# Fitting a helical minibinder to a carbohydrate-binding domain-containing protein

The binder covers a patch of strands and adjoining loops on its target, a carbohydrate-binding domain-containing protein from Bacillota. This surface offers hydrophobic side chains, exposed backbone and charges of both signs.

Target sequence: MQFWISCTGEAPNLESLPVADIVDYPLEPAEYKPFAQARLCLTPSLLLVELWAFEVRPEPESSLRAVFFPEGNGGPVLSFQCWSGGRWEAYRDGRPVEPEVHPLSGENLQGVYWGTRVSFPRSWVETAPGALCPGTVLYGNLYKLSDSPRKPHQGSLFPADFAGGHPEAFPSMGSFQIVSY

Starting binder, 69 residues: SEIVNQFAEIYRKYGLTPEQFIKVAKQILKENLERFKKSGVIDKEDEKELKRRHKRTLKALRKFLKEEN

Predicted starting complex, target first:
């Protein structure tokens, strides 16, 4: 499974980018399947990820998550997770990191949403300067999660092994293809 | 306001009359409510909040129409 990440300038218009739908909810019975979306681009200095969840009154347990394997299977993991109340955490190779994070909320023609825009330094997602370029791949996945007893849900962009308990192992990752803008 | 700007784009692009525009806007908002009701458990408070937001949006659209005309 794959999705496109466009190379852009330093001030991209995220609204013009393709939308990744975080809507694969494989566990049954799945009674609550909120729509979640993402926009991603690669600037000269940053990987930008904007995550949205269409929930009117999200529970505190409601979260959006991104996981990347910049060096592929067996390499370090970059992860970011944000909750509806504004809390977030990020890790690089198991150590806490501080990306630039901007919470957001609003209402558009699709409905009421909350979310986050997070910016990661390019060096966190490249093996070497410039290694992420058109024709290369960044492995990862995006998730919409809650362990709430009222509205539990586990969804992803790419098919993930929620049933086997390995939704963030490398086999549950997809390919973000880097493309020219 | 993001949703008002999106509706304004529709109004201008398709050359709608004010009456047609309000009718289209009401239909889109109704479809949004139905989508949320179908997506999972929506309690009475969620539905009330959505209806409140829709009333606020329609009020803003009527103000937009007054300013545009």
């Amino acid at each position: 499974m794959q999705f496109w990440i466009s190379c852009t300038g330093e001030a991209p218009n995220l609204e013009s980018l393709p939308v990744a739908d975080i809507v694969d909810y494989p566990l049954e019975p799945a009674e609550y399947k909120p729509f979640a979306q993402a926009r991603l681009c690669l600037t000269p200095s940053l990987l930008l990820v904007e995550l949205w969840a269409f929930e009117v009154r999200p529970e505190p347990e409601s979260s959006l998550r991104a996981v990347f394997f910049p060096e592929g299977n067996g390499g370090p993991v970059l992860s970011f997770q944000c909750w509806s109340g504004g809390r977030w955490e990020a890790y690089r190779d198991g150590r806490p990191v501080e990306p630039e994070v901007h919470p957001l909320s609003g209402e558009n023609l699709q409905g009421v949403y909350w979310g986050t825009r997070v910016s990661f330094p390019r060096s966190w997602v490249e093996t070497a300067p410039g290694a992420l370029c058109p024709g290369t791949v960044l492995y990862g996945n995006l998730y919409k999660l809650s362990d709430s007893p009222r509205k539990p849900h586990q969804g992803s962009l790419f098919p993930a092994d929620f049933a086997g308990g390995h939704p963030e192992a490398f086999p549950s990752m997809g390919s973000f293809q880097i493309v020219s803008y | 306001s993001e949703i008002v700007n999106q509706f304004a784009e529709i109004y201008r692009k398709y050359g709608l009359t004010p009456e047609q525009f309000i009718k289209v806007a009401k239909q889109i908002l109704k479809e949004n409510l139905e989508r949320f009701k179908k997506s999972g458990v929506i309690d009475k408070e969620d539905e009330k909040e959505l209806k409140r937001r829709h009333k606020r949006t329609l009020k803003a659209l009527r103000k937009f129409l007054k300013e545009e005309n």

Binder helix 1 lies against target E107, N108, L109 and Y113, while helix 2 meets target K33, F54 to V56 and L109 to V112. The following loop and helix 3 reach target V56, R57, E107, V112, R150 and K151.

Every structure and outcome here comes from computational prediction, not from an assay. Each mutant is made from the best design so far and compared with it.

## 1. V41L

Does V41L weaken binding? No, predicted binding looks unaffected, and the edit is not kept. In the binder's loop, valine rests against target K151, whereas leucine rests against target K33, and binder D43 gains a salt bridge to K151. These changes may roughly cancel.

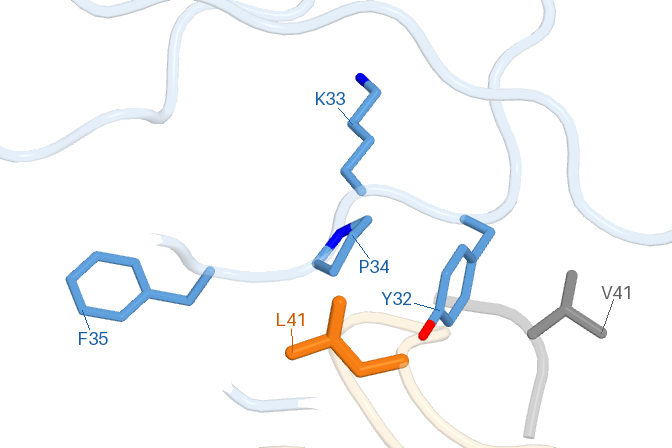
V41L near target Y32, K33, P34 and F35, with the old binder laid onto the new pose, the old side chain gray, the new one orange and target residues blue. Each close-up shows one of several predicted models, with close polar atoms joined by dashes; the text follows the consensus of the predictions, so the two can differ.

## 2. S39N

Is the S39N mutant predicted to be the better binder? Yes, and the edit is carried forward. Either residue at this helix 2 position makes a backbone-to-backbone hydrogen bond with target K33. The added contact is between binder V41 and target P34, so the benefit may be indirect.

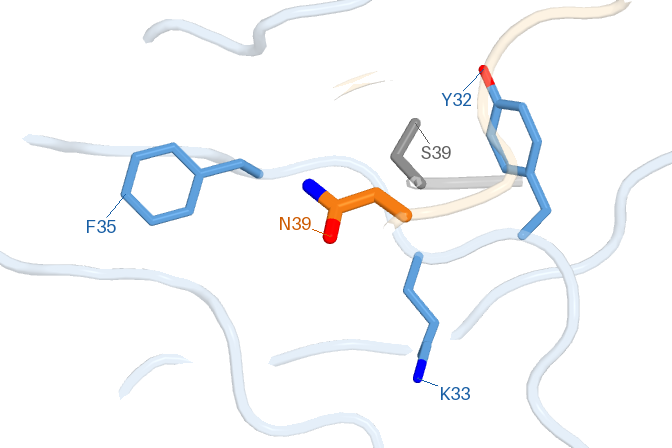
S39N beside target Y32, K33 and F35.

## 3. E2N+G40F+V41I

Is E2N+G40F+V41I a weaker or stronger partner for the target? Weaker, the prediction suggests, so it is dropped. In helix 1, E2 lies against target N108 and Y113 and hydrogen-bonds to Y113, whereas asparagine only grazes target E107. In the loop, F40 meets target P34, and I41 trades valine's contacts with target Y32 and P34 for E31. Losing the E2 contacts is a plausible cause, but no edit is isolated.

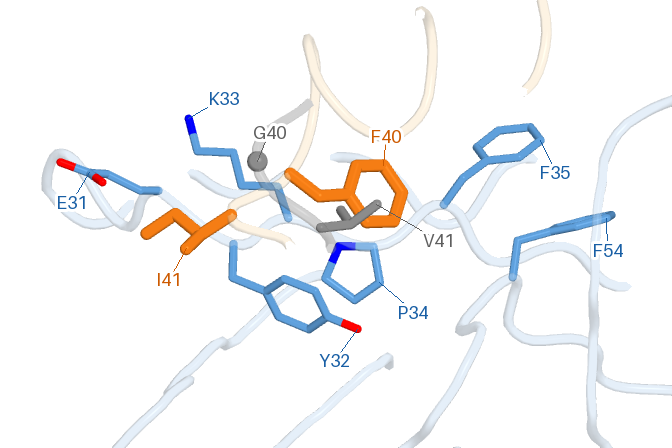
V41I and G40F near target E31 to F35 and F54, with the old binder laid onto the new pose.

## 4. F36N

Does F36N leave binding intact? Yes, predicted binding is essentially untouched, and F36 stays. Its ring, on helix 2, sits against target F54, V56 and G111. Asparagine merely brushes V56, and binder V41 loses target P34. The contacts do not explain why these losses are tolerated.

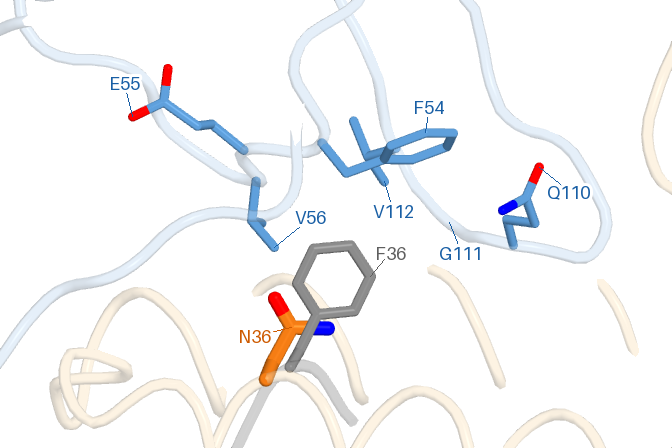
F36N beside target F54 to V56 and Q110 to V112.

## 5. I3D+N32Y+N39V

Does I3D+N32Y+N39V outperform the best design so far? No, it is predicted to bind far worse and is discarded. Binder I3, N32 and N39 hydrogen-bond to the backbone of target E107, L109 and K33, respectively. The mutant cannot be placed reliably on the target, so its contacts are unknown and no single edit can be blamed.

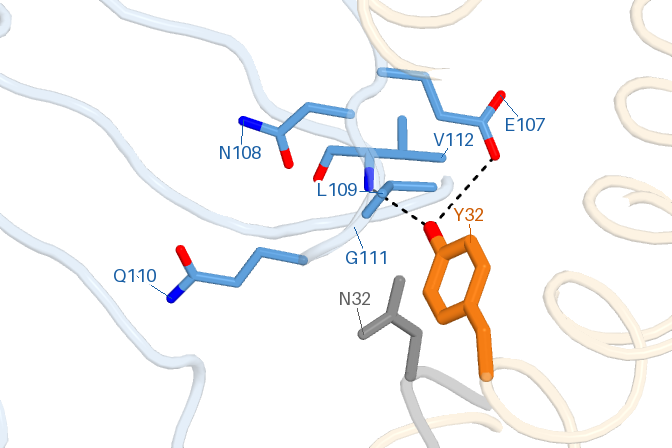
N32Y beside target E107 to V112.

## 6. R53L

Is R53L likely to reinforce the interaction? No, it is predicted to undermine it, and R53 stays. This helix 3 arginine forms a salt bridge with target E107 and leans on target V112. Leucine, shorter and uncharged, scarcely reaches either, which probably accounts for the decline.

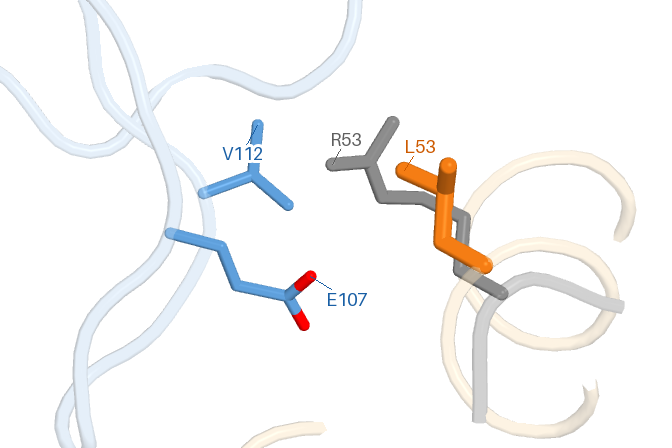
R53L beside target E107 and V112.

## 7. N32Q

Does N32Q weaken binding? No, it strengthens predicted binding and joins S39N in the design. On helix 2, asparagine hydrogen-bonds to the backbone of target L109 and contacts Q110. Glutamine keeps both, adds a hydrogen bond to the backbone of target N108 and meets G111. Its extra methylene seems to bring the amide within reach of more backbone.

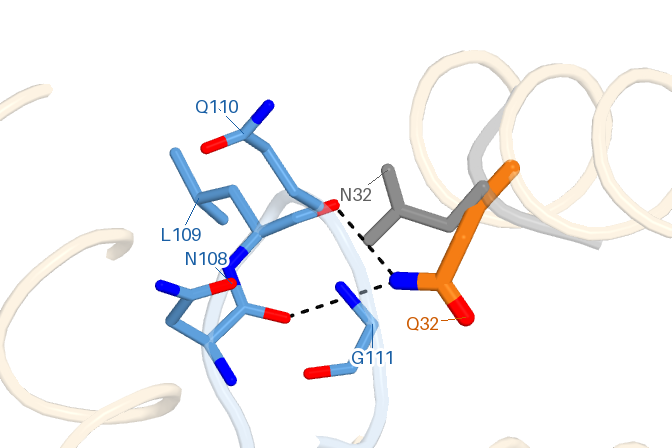
N32Q beside target N108, L109, Q110 and G111.

## 8. V41L

With S39N and N32Q in place, is V41L predicted to give the better binder? No, a worse one, so valine stays. Valine now only skims target Y32, K33, P34 and F54, while leucine settles against K33 and F35. This closer contact does not explain the loss. The same edit is neutral in mutant 1, so its effect appears to depend on the surrounding sequence.

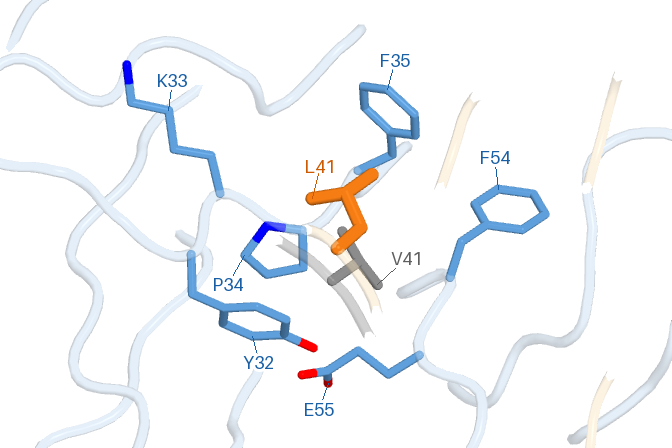
V41L near target Y32 to F35, F54 and E55.

## 9. E2G

Is the E2G mutant a weaker or stronger partner? Weaker, as modelled, and it is set aside. Glycine gives up the contacts with target N108 and Y113, including the hydrogen bond, and hardly meets E107. It may also loosen helix 1, although the lost contacts would account for mutant 3 as well.

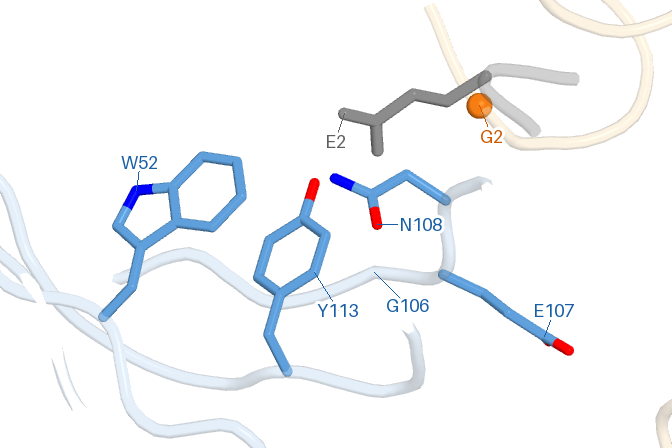
E2G near target W52, G106 to N108 and Y113.

## 10. I3N+N39Y+T57Y

Does I3N+N39Y+T57Y leave binding intact? No, it severely impairs predicted binding and is dropped. Beforehand, binder I3 lies along target E107 to L109, N39 bonds to the backbone of target K33, and T57 in helix 3 grazes E107. No dependable bound arrangement emerges for the mutant. Like mutant 5, it alters positions 3 and 39, which casts suspicion on them without separating their effects.

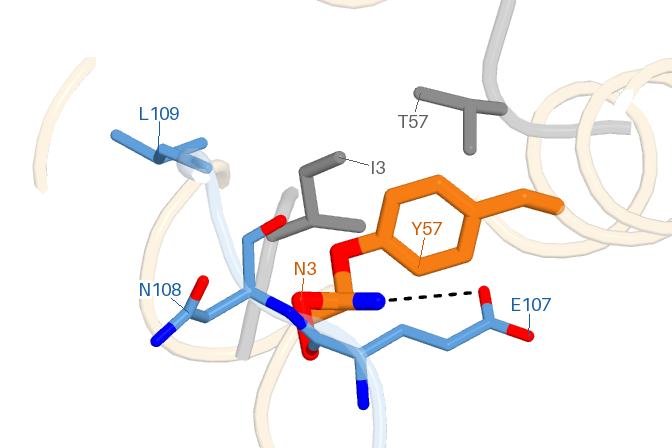
I3N and T57Y near target E107, N108 and L109.

## 11. I42M

Does I42M outperform the best design so far? No, the two are predicted to bind alike, and I42 stays. This loop residue lightly brushes target Y32 and V56, and methionine brushes only Y32. There seems to be little contact gained or lost.

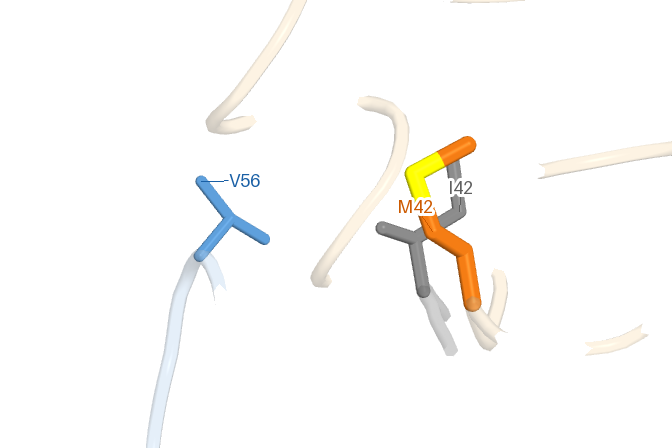
I42M beside target V56.

## 12. E2H

Is E2H likely to reinforce the interaction? No, it is expected to undermine it, so E2 remains. Histidine, like asparagine and glycine, loses target N108 and Y113 and only skims E107. Binder R56 gains a salt bridge to target E107, apparently too little to compensate.

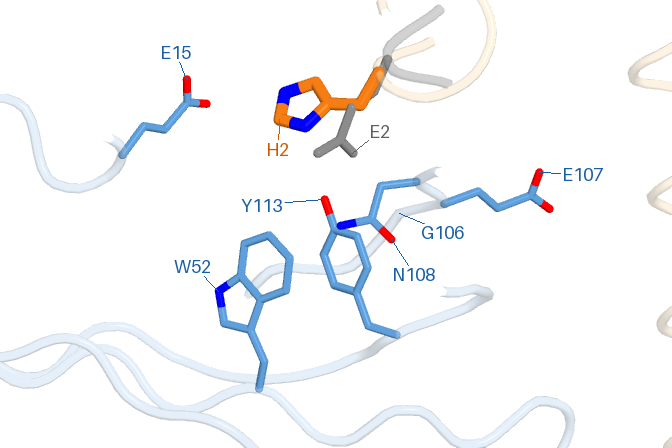
E2H near target E15, W52, G106 to N108 and Y113.

## 13. F36Y+V41L+I42F

Does F36Y+V41L+I42F weaken binding? No, it greatly strengthens predicted binding, and all three edits are carried forward. Y36 keeps the ring contacts with target F54, V56 and G111, adds E55 and hydrogen-bonds to the backbone of V112, presumably through its new hydroxyl.

The binder's loop also engages more closely. L41 rests against target E31, Y32 and K151, with a backbone hydrogen bond to K151, and F42 sits on target V56. Elsewhere, binder Q32 gains packing against target L109, and binder N39 against target K33 and P34. The edits may cooperate, since V41L alone brings no gain, but none can take the credit individually.

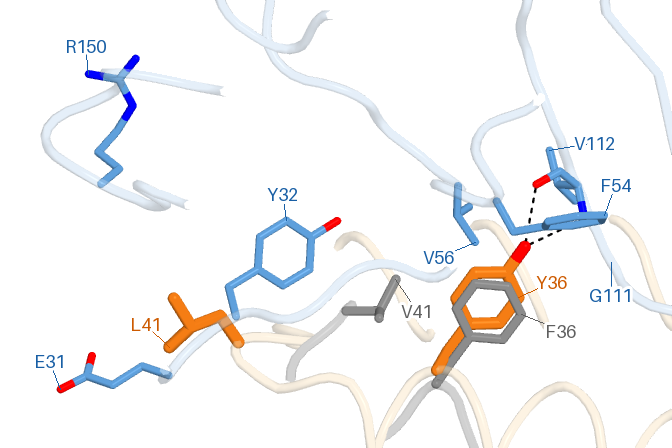
F36Y and V41L among target E31, Y32, F54, V56, G111, V112 and R150.

## 14. G15K+Q32R+T57I

Is G15K+Q32R+T57I predicted to be the better binder? No, it is comparable and is not adopted. R32 gains a salt bridge to target E107 and keeps the hydrogen bond to the N108 backbone, but loses the one to L109. Loop position 15 makes no lasting target contact either way, and position 57 still only grazes E107. Binder I3 gains target L109, while binder E49 and L50 lose target R57 and V56, respectively. Gains and losses may balance.

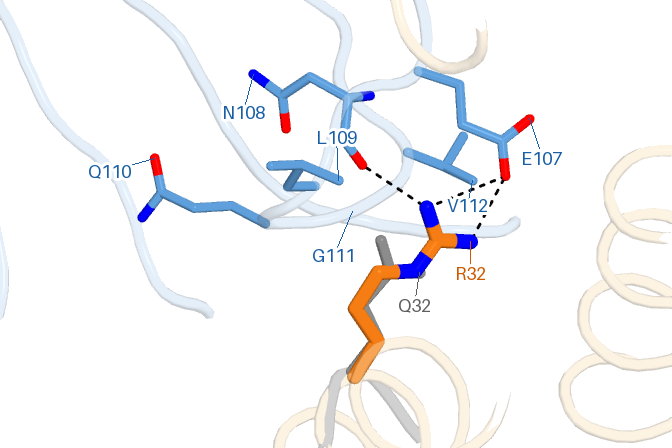
Q32R beside target E107 to V112.

## 15. L41K

Is the L41K mutant a weaker or stronger partner? Neither, by prediction, so L41 stays. Lysine preserves the contacts with target E31, Y32 and K151 and the backbone hydrogen bond, and adds a salt bridge to E31. Its hydrocarbon stem probably stands in for leucine, while the charge pair may barely repay the cost of shedding water.

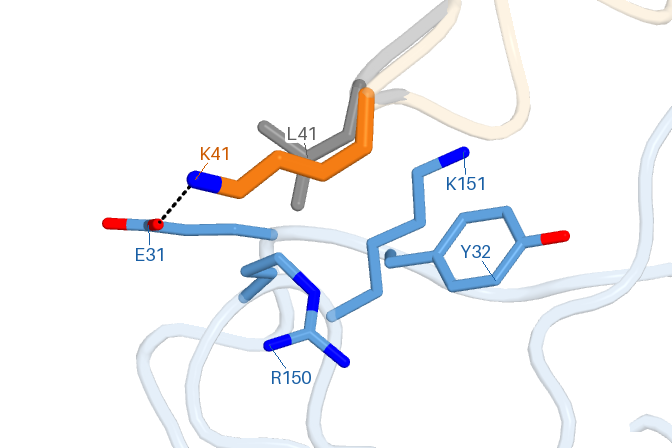
L41K beside target E31, Y32, R150 and K151.

## 16. E2D+Y36K+L50F

Does E2D+Y36K+L50F leave binding intact? No, predicted binding is far worse, and the mutant is discarded. D2 still contacts target N108 and hydrogen-bonds to Y113, but no longer packs against that ring. K36 loses tyrosine's packing and hydrogen bond, only brushing target F54 and Q110. Along helix 2, R35 and N39 lose their hydrogen bonds to the target, and Q32 its packing on target L109.

In helix 3, F50 keeps target V56 and adds V112, and binder D46 gains V56. A loosened helix 2 could explain the decline, but the edits are not separated, and mutant 4 shows that losing the ring at position 36 need not be costly.

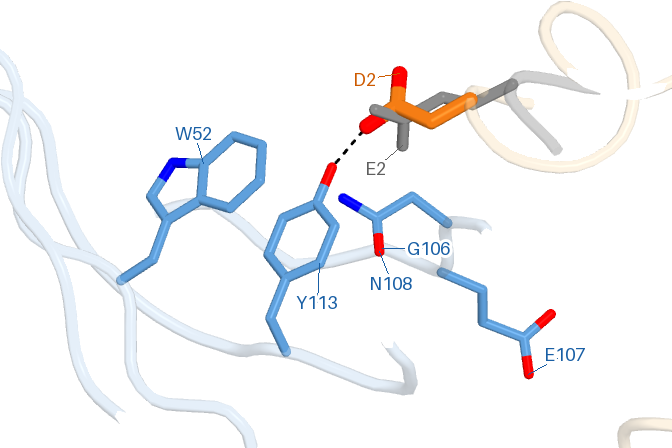
E2D near target W52, G106 to N108 and Y113.

## 17. R53E

Does R53E outperform the best design so far? No, it is predicted to underperform, and R53 stays. Glutamate still meets target V112, but puts a negative charge beside target E107 in place of a salt bridge. Binder R56 also loses its bridge to E107. Together with R53L, this suggests that the positive charge matters.

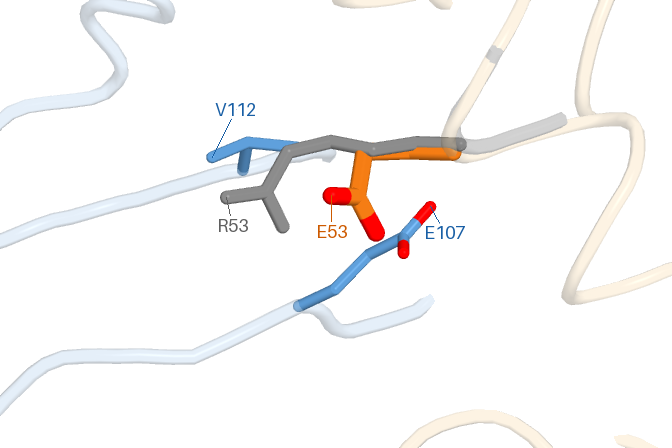
R53E beside target E107 and V112.

## What this target wants from a binder

The best design overall is mutant 13, which carries N32Q+F36Y+S39N+V41L+I42F. It is predicted to bind far better than the starting binder, with a confidently modelled interface.

Final sequence: SEIVNQFAEIYRKYGLTPEQFIKVAKQILKEQLERYKKNGLFDKEDEKELKRRHKRTLKALRKFLKEEN

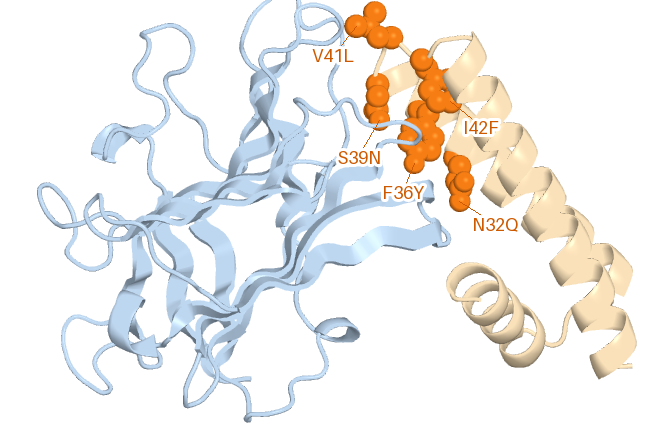
The final complex, with the target pale blue, the binder pale orange and side chains that differ from the start as orange spheres.

The predictions favor hydrogen bonds to the target's backbone from E107 to V112, supplied by binder I3, Q6, Q32, R35 and Y36. Glutamine does better than asparagine at binder position 32, and asparagine better than serine at 39, beside target K33. Aromatic residues at 36 and 42, against target V56, are favored as a set with leucine at 41, where lysine then serves equally well.

They also favor glutamate at binder position 2, facing target Y113, and arginine at 53, facing target E107. Binder D43 and D46 supply acidic partners for target R57, though neither is tested by an edit.

The changes to avoid, by these predictions, are those that give up the Y113 contact, remove or reverse the charge at 53, or replace I3 and N39 together. Added contact alone is a poor guide, as the same leucine at 41 appears in neutral, worse and far better mutants.